The problem at this site is mixed chemistry. The target, a DUF465 domain-containing protein from a Deltaproteobacteria bacterium, offers a helical surface where glutamates sit among lysines, an arginine and a histidine, with only a few nonpolar or aromatic side chains between them. A binder has to satisfy the charges and still find something greasy to rest against. The binder here is a nanobody, which meets the target mainly through its three CDR loops. Nothing here was measured: every structure and every effect on binding is computed by a structure prediction model.

Target sequence: MEKYDLMLIEKLIPKDQELRKYYEEHLHFKELIHQLDQKPYLTPREEMRRKELKKRKLAGKDRIEAILSQYRRNAQRTY

Starting nanobody: DVQLVESGGGLVQPGGSLRLSCAASESISIFHMMAWYRQGPGEQRELVAVIYNSGSTGYADSVKGRFTISRDNAKNMVYLLMSNLRPEDTAVYYCNRNKFGPWGQGTQVTVSS

Backbone model:
């Protein structure tokens, strides 16, 4: 996520429960992937888990971007 | 795994103050955010305050102006300074880096006359 997106997310987290849910989930998936990436070797099960986490993280990122786009669209409509 | 131990809760009168502490077993500087949550009797856990790596903070409307979140990365500590406490602040308070990770036991805050 870009720095500009992060600034907007940080302002909205206390107010928007849906955005907060997906952003906290995104950070959680990043943490779990990082833990697997610290290992010198992964078992086949761990490699499958890593792929699943990356897929879920990407889907969550898409949801976050959709929510942010809605905020930006609404801001453009405010004259 | 990161272990989080909350402390500093207790019984206080309305208008009182408490400082909660959260000790982490690993460096908290690796987390983008740290937060305090609370859960009252029969209620869902709710966000109270958040602090980001940038130093920016955020608060739930119900505590804004009364609570202050801070962190000390050198000590691996997160704090919640609670002032002007009200009966509705009665809850178990938890710290975490997000709501999906494991939870500690929390620390009970009771505001009662």
């Amino acid at each position: 996520m870009e720095k500009y997106d992060l600034m907007l997310i940080e302002k909205l987290i206390p107010k928007d429960q849906e955005l907060r849910k997906y952003y906290e989930e995104h950070l959680h998936f990043k943490e779990l992937i990082h833990q697997l990436d610290q290992k010198p070797y992964l078992t086949p099960r761990e490699e499958m888990r890593r792929k699943e986490l990356k897929k879920r993280k990407l889907a969550g990122k898409d949801r976050i971007e959709a929510i942010l786009s809605q905020y930006r669209r609404n801001a453009q409509r405010t004259y | 795994d990161v272990q989080l131990v909350e402390s500093g809760g207790g019984l206080v009168q309305p208008g009182g103050s408490l400082r909660l502490s959260c000790a982490a077993s690993e460096s908290i500087s690796i987390f983008h955010m740290m937060a305090w949550y609370r859960q009252g009797p029969g209620e869902q856990r709710e966000l109270v305050a958040v602090i980001y790596n940038s130093g920016s903070t955020g608060y739930a409307d119900s505590v804004k102006g009364r609570f202050t979140i801070s962190r000390d990365n050198a000590k691996n500590m997160v704090y919640l300074l609670m002032s002007n406490l009200r009966p509705e602040d009665t809850a178990v308070y938890y710290c975490n880096r997000n709501k999906f990770g494991p939870w500690g036991q929390g620390t009970q805050v009771t505001v009662s006359s």

Numbering simply runs along each chain, not by an antibody scheme. In the starting model, CDR2 reaches target E10 through Y52 and S54. CDR1 places H32 and M33 near target L27, with M33 also against Y23 and E24. In CDR3, R97 forms a salt bridge with target E31, while N98, K99 and F100 gather around E24, with K21, E25 and H28 close by. Framework residues Y37 and L47 contact target E24 and R20.

## Mutant 1: Y52F

Y52 sits in CDR2. Its side chain hydrogen-bonds to the backbone of target E10, and its ring lies against the same residue. The mutation removes only the hydroxyl.

Y52F is predicted to improve binding, and it is carried forward. F52 now contacts target I13 as well as E10, and binder S56 gains a hydrogen bond to E10. In exchange, H32 loses its contact with L27 and M33 its contact with Y23. A likely reason is that a fully nonpolar ring suits the neighborhood of I13 better than a phenol does.

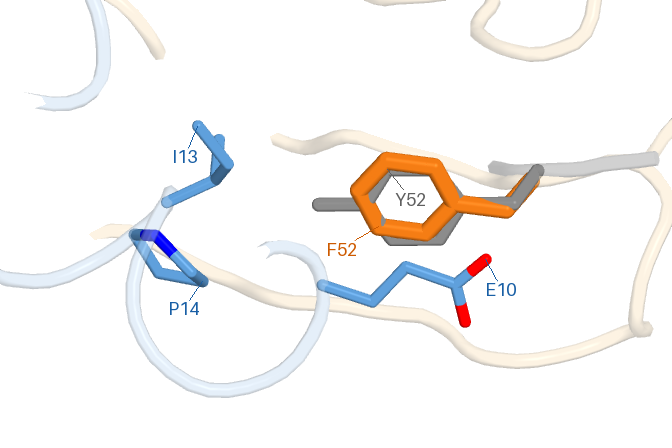
Y52F beside target residues E10, I13 and P14, with the old side chain in gray, the new one in orange and the target in blue. In every panel, a dashed line is a polar contact in that particular model; the text follows the consensus of the predictions, so the two can differ.

## Mutant 2: F31M/F52L/S56D/G58S

This mutant changes one CDR1 and three CDR2 positions. F52 rests on target E10 and I13, and S56 hydrogen-bonds to E10. F31 and G58 make only slight contact, with E31 and P14 respectively.

The combination is predicted to impair binding strongly, so the working design stays as it is. The model no longer settles on a reliable placement, which leaves no new contacts to interpret. One plausible contributor is D56, which would bring a negative charge toward the acidic E10, but the four mutations cannot be separated.

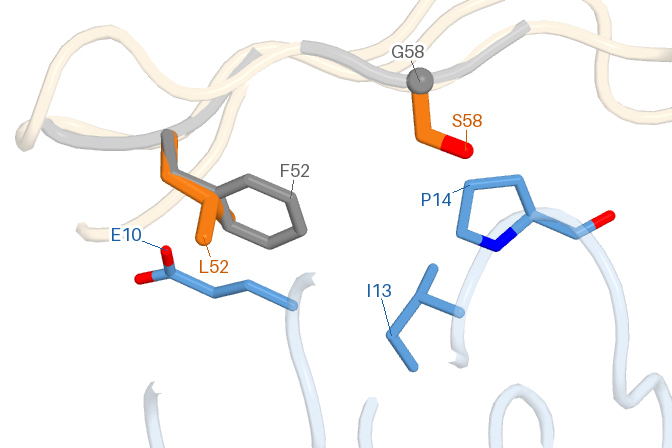
F52L and G58S, laid onto the earlier design's pose, near target residues E10, I13 and P14.

## Mutant 3: F31Y/F52L/S54R/G101R

Here F52 again gives up its place against target E10 and I13, and S54 its hydrogen bond to E10. F31 grazes E31, and G101, in CDR3, grazes H28.

Binding is predicted to be strongly impaired, and the mutant is set aside. Its position on the target is uncertain. R54 could in principle attract E10, so charge matching at that one position is evidently not enough to rescue the set. Leucine's lack of an aromatic ring at 52 may contribute, though nothing isolates it.

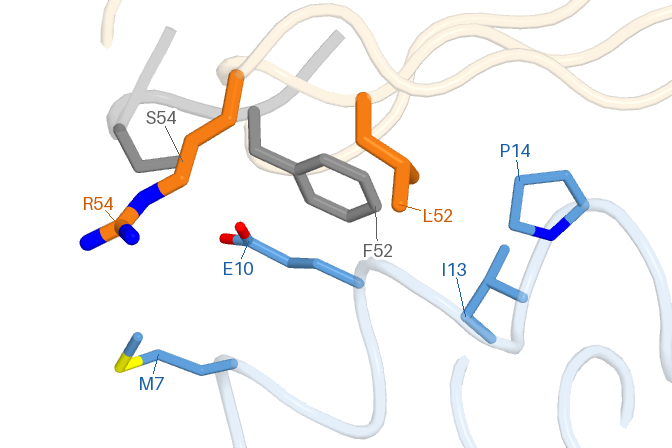
F52L and S54R near target residues M7, E10, I13 and P14.

## Mutant 4: R97G/N98E/K99G/G101R

All four mutations fall in CDR3. R97 holds the salt bridge to target E31, N98 lies against E24, and K99 touches E24 while its backbone hydrogen-bonds to it. G101 makes slight contact with H28.

This mutant is predicted to impair binding strongly and is not kept. No dependable pose emerges. The probable trouble is charge: G97 cannot pair with E31, and E98 would bring an acid toward the acidic E24. How much each mutation contributes is unknown.

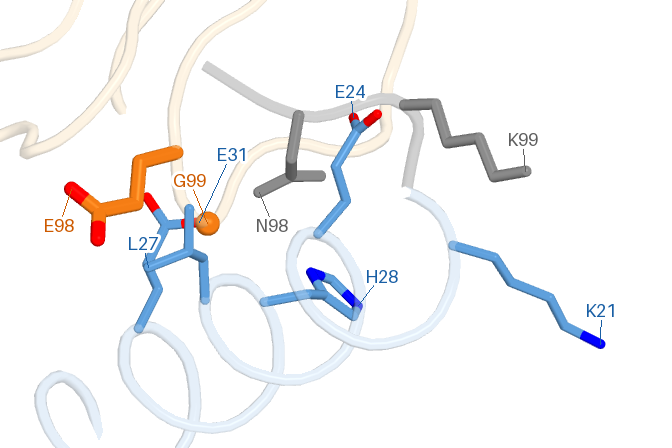
N98E and K99G, laid onto the earlier design's pose, near target residues K21, E24, L27, H28 and E31.

## Mutant 5: F52Y/G58S

F52 covers target E10 and I13, while G58 lies at the edge of P14. The first mutation restores the starting tyrosine; the second gives the glycine a small polar side chain.

The pair is predicted to impair binding strongly, and F52 and G58 remain. The model finds no trustworthy arrangement. Y52 was already present in the starting design, which had a modelled interface, so Y52 alone is an unlikely explanation. Suspicion falls on S58, perhaps because even a small side chain is unwelcome there, but the contacts do not show why.

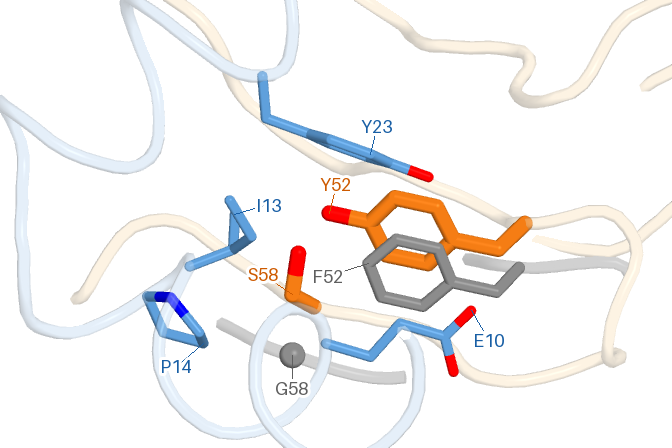
F52Y and G58S near target residues E10, I13, P14 and Y23.

## Mutant 6: F52Y/S54D/N98E/G101N

Two mutations lie in CDR2 and two in CDR3. F52 rests on target E10 and I13, S54 hydrogen-bonds to E10, N98 lies against E24, and G101 makes slight contact with H28.

Binding is predicted to be strongly impaired, and the working design is unchanged. Again the pose is unreliable. D54 and E98 would each bring negative charge toward a target glutamate, E10 and E24 respectively, so repulsion is a reasonable suspect, though not an isolated one.

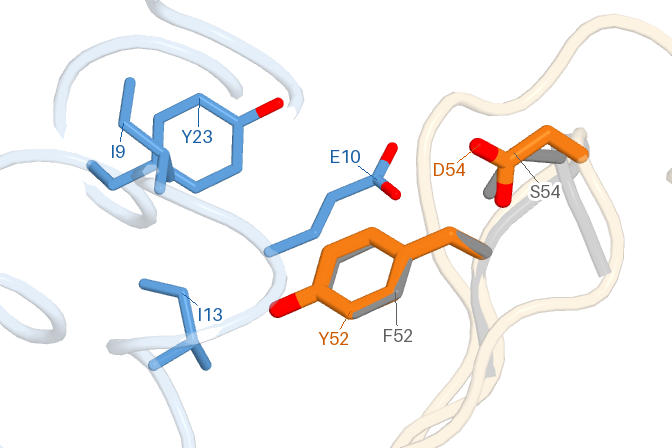
F52Y and S54D, laid onto the earlier design's pose, near target residues I9, E10, I13 and Y23.

## Mutant 7: H32E/S56N/K99S/F100Y

In the working design, H32 and S56 both hydrogen-bond to target E10. K99 touches E24 and bonds to it through its backbone, and F100 lies across E24, E25 and H28.

Together these mutations are predicted to improve binding, and all four are carried forward. E32 forms a salt bridge with target K30, hydrogen-bonds to Y23 and touches L27. N56 keeps the bond to E10. S99 hydrogen-bonds to E24 through its side chain, and Y100 keeps the contacts of F100. The new acid facing K30 is a likely benefit, but the gain belongs to the set, not to any one member.

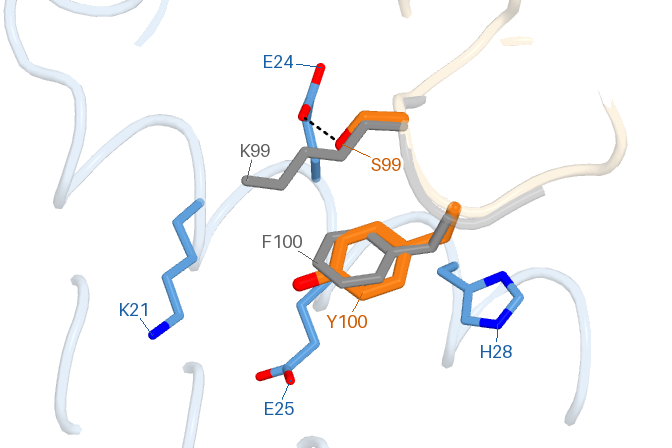
F100Y and K99S near target residues K21, E24, E25 and H28.

## Mutant 8: F31Y/F52R/S99N/Y100M

F52 contacts target E10 and I13, S99 hydrogen-bonds to E24, and Y100 covers E24, E25 and H28. F31 only skims E31.

The mutant is predicted to impair binding strongly and is dropped. The model cannot place it with confidence. Both R52 and M100 replace aromatic rings that carry contacts, which may cost more than R52's possible attraction to E10 returns. The effects remain entangled.

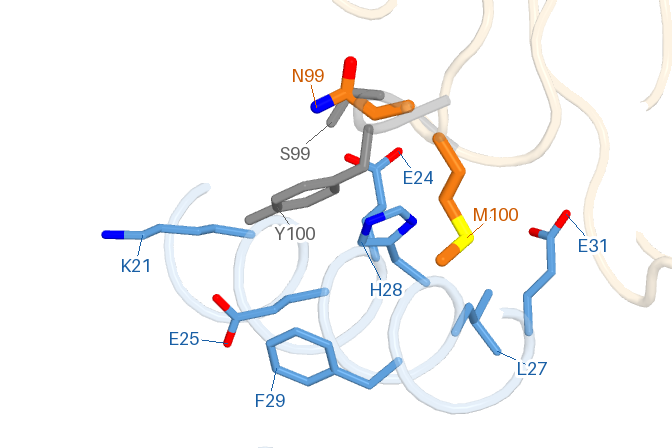
Y100M and S99N, laid onto the earlier design's pose, near target residues K21, E24, E25, L27, H28, F29 and E31.

## Mutant 9: M33R/S99R

M33, in CDR1, nestles against target Y23, E24 and L27. S99 hydrogen-bonds to E24. Both become arginine.

Binding is predicted to be strongly impaired, so M33 and S99 stay. The nanobody takes up a different pose, in which R33 forms a salt bridge with target E10 and touches L27, while R99 merely skims P14. One new salt bridge apparently does not repay the loss of the earlier arrangement, including S99's bond to E24.

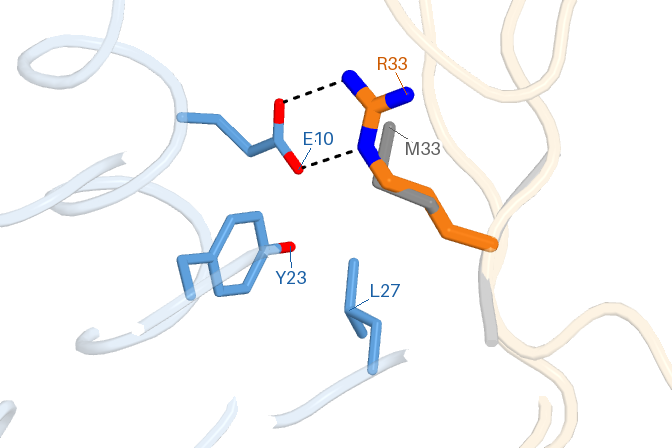
M33R near target residues E10, Y23 and L27, with the old binder laid onto the new pose.

## Mutant 10: S54Y/G58V/R97K/Y100N

S54 hydrogen-bonds to target E10, G58 lightly meets P14, R97 pairs with E31, and Y100 spreads over E24, E25 and H28.

This combination is predicted to impair binding strongly and goes no further. Its pose is unresolved. R97K preserves the positive charge, so loss of charge at 97 is not the explanation. N100 lacks the aromatic ring of Y100, a plausible weakness among several simultaneous mutations.

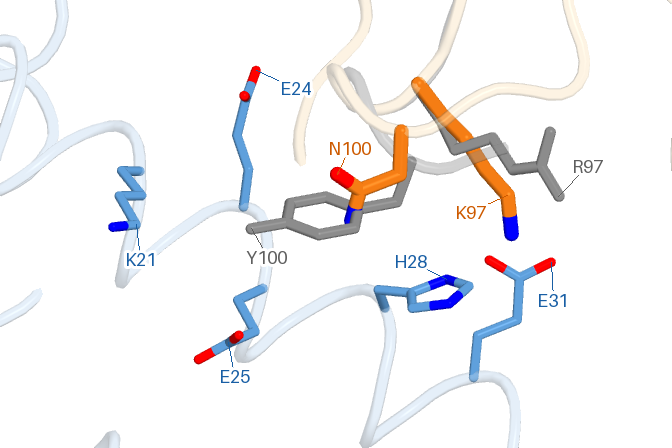
Y100N and R97K, laid onto the earlier design's pose, near target residues K21, E24, E25, H28 and E31.

## Mutant 11: N56G/N98F/S99R/Y100F

N56 hydrogen-bonds to target E10 and S99 to E24. N98 lies against E24, and Y100 against E24, E25 and H28.

The mutant is predicted to impair binding strongly, and none of its mutations is kept. Yet contacts remain: F98 reaches L27, H28 and E31, R99 forms a salt bridge with E24, and F100 holds its neighbors. G56 loses the bond to E10, and R99 lies close to the like-charged K21. That repulsion may contribute, but the case shows that more contact need not mean better predicted binding.

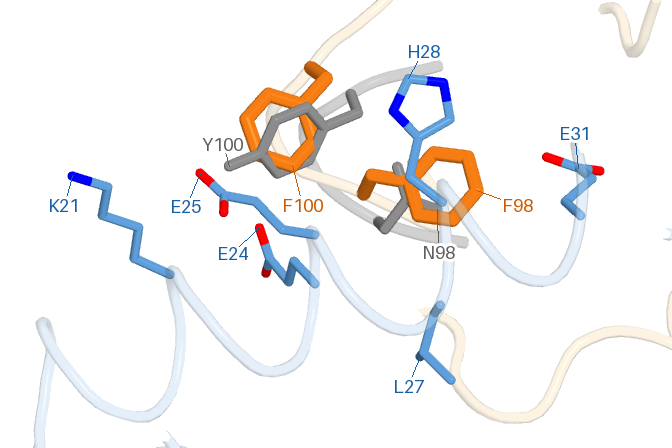
Y100F and N98F near target residues K21, E24, E25, L27, H28 and E31.

## Mutant 12: N53K/G101A

Neither N53, in CDR2, nor G101, in CDR3, has a steady contact with the target in the working design.

The pair is predicted to improve binding, and both mutations are carried forward. K53 still has no steady contact, and A101 only brushes target H28. The visible gains lie next door: the backbone of S99 now hydrogen-bonds to E24, and Y100 reaches K21. A101 may subtly favor this CDR3 arrangement, but the contacts do not settle which mutation matters.

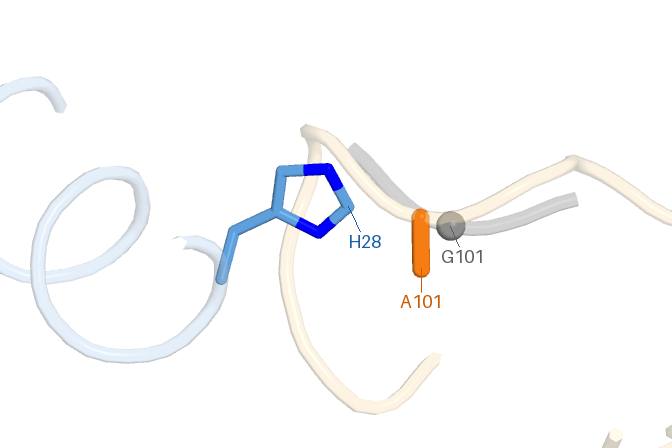
G101A near target residue H28.

## Mutant 13: F52L/S54Y/G58K/Y100P

F52 rests on target E10 and I13, S54 bonds to E10, and G58 lies near P14. Y100 contacts K21, E24, E25 and H28, and its side chain hydrogen-bonds to the backbone of K21.

Binding is predicted to be strongly impaired, and the working design stands. The pose is not reliable. P100 has neither the aromatic ring nor the hydroxyl of Y100, which may help explain the result, but three other mutations accompany it.

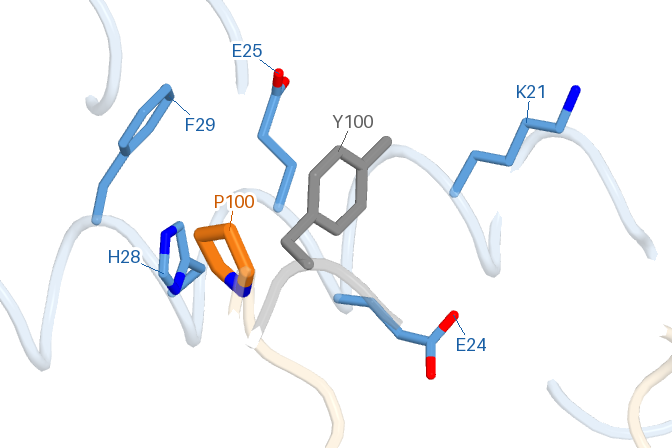
Y100P, laid onto the earlier design's pose, near target residues K21, E24, E25, H28 and F29.

## Mutant 14: N98L

N98 sits in CDR3 against target E24 and H28. This single mutation exchanges its polar amide for a nonpolar side chain.

N98L is predicted to impair binding strongly, so N98 stays. L98 keeps both contacts and adds L27, but Y100 loses its contact with K21 and its hydrogen bond to the K21 backbone. Because the mutation is alone, the effect belongs to it. A nonpolar side chain probably fits poorly beside the charged E24, despite the extra contact with L27.

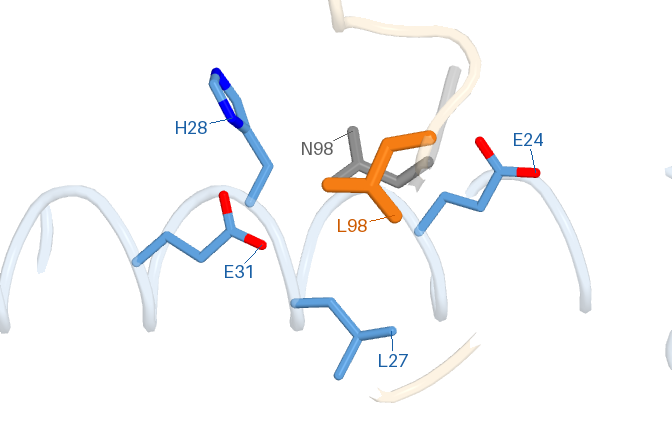
N98L near target residues E24, L27, H28 and E31.

## Mutant 15: S54A/Y59F/S99L/Y100A

S54 hydrogen-bonds to target E10, and Y59 lightly meets P14. S99 bonds to E24 through both side chain and backbone, and Y100 contacts K21, E24, E25 and H28.

The set is predicted to impair binding strongly and is rejected. A54 has no steady contact, F59 is much as before, and L99 keeps only the backbone bond while touching E24. A100 retains H28 alone. The loss of polar groups and of a large aromatic ring is the likely cause, without a way to divide the blame.

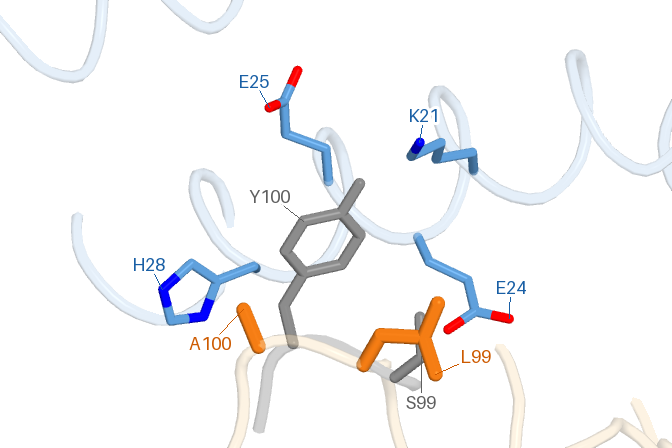
Y100A and S99L near target residues K21, E24, E25 and H28.

## Mutant 16: Y100F

Y100 lies across target K21, E24, E25 and H28, with its side chain also hydrogen-bonded to the K21 backbone. The mutation takes away the hydroxyl and nothing else.

Y100F is predicted to leave binding essentially unchanged, and the working design keeps Y100. F100 holds every one of the packing contacts and loses only the hydrogen bond. The inference is that the aromatic ring matters more here than the hydroxyl.

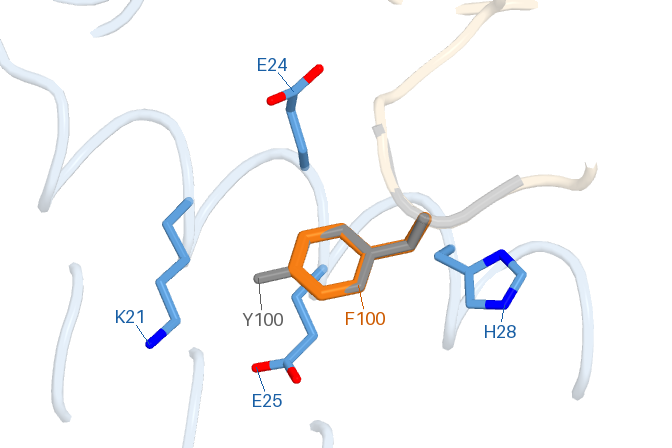
Y100F near target residues K21, E24, E25 and H28.

## Mutant 17: F31Y/S99N

F31 only grazes target E31. S99 hydrogen-bonds to E24 through both its side chain and its backbone.

The pair is predicted to impair binding, though less severely than many earlier combinations, and it is not adopted. Y31 still grazes E31. N99 keeps the backbone bond but loses the side-chain one, and Y100 no longer reaches K21. Asparagine is polar too, so polarity alone does not secure the contact with E24; the share due to Y31 is unknown.

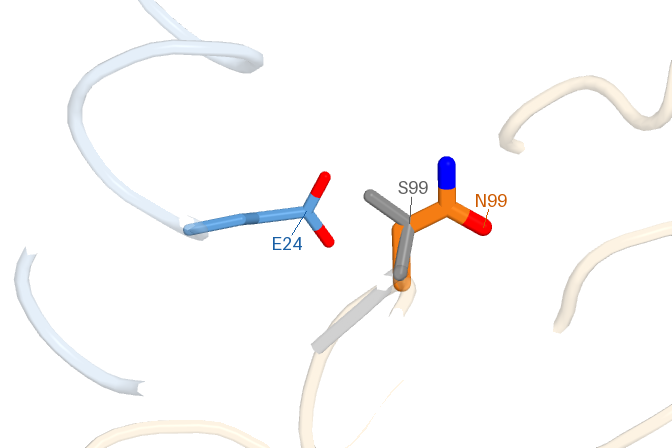
S99N near target residue E24.

## The best design and what this target wants

The best design is the one that gained N53K/G101A, on top of Y52F and H32E/S56N/K99S/F100Y. It is predicted to bind far better than the starting nanobody.

Final nanobody: DVQLVESGGGLVQPGGSLRLSCAASESISIFEMMAWYRQGPGEQRELVAVIFKSGNTGYADSVKGRFTISRDNAKNMVYLLMSNLRPEDTAVYYCNRNSYAPWGQGTQVTVSS

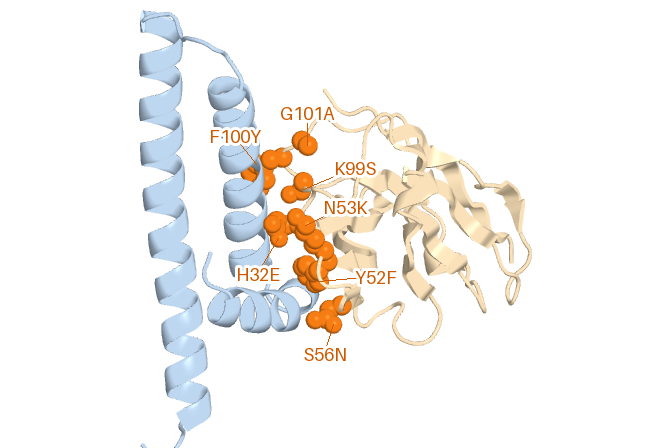
The whole final complex, with the target in pale blue, the binder in pale orange and the side chains that differ from the start as orange spheres.

The predictions favor a nonpolar aromatic at 52, where F52 meets target E10 and I13. Tyrosine is tolerated but less favored; leucine and arginine appear only in failing combinations. Around it, small or polar side chains serve E10: S54, and serine or asparagine at 56. Acids at 54 and 56 are best avoided, though they were never tested alone. G58 is best left as glycine, since every mutant that replaces it fares much worse.

In CDR3, R97 pairs with target E31, and no replacement tried there is favored, even lysine, though always in company. N98 is the clearest requirement: leucine alone is strongly unfavorable, and glutamate and phenylalanine fail in combinations. S99 suits E24 in the final design, while position 100 needs an aromatic ring, with tyrosine and phenylalanine nearly equivalent. At 101, alanine is the choice in the best design; arginine and asparagine occur only in poor sets.

In CDR1, M33 fills the space by target Y23, E24 and L27, and the one mutant with arginine there shifts the pose. E32 belongs to an improving set, but its salt bridge to K30 is absent from the final model, where it touches L27, so its role stays uncertain. The broader lesson is to match the glutamates with polar or positive groups, keep aromatics at 52 and 100, and not trade a settled arrangement for one additional contact.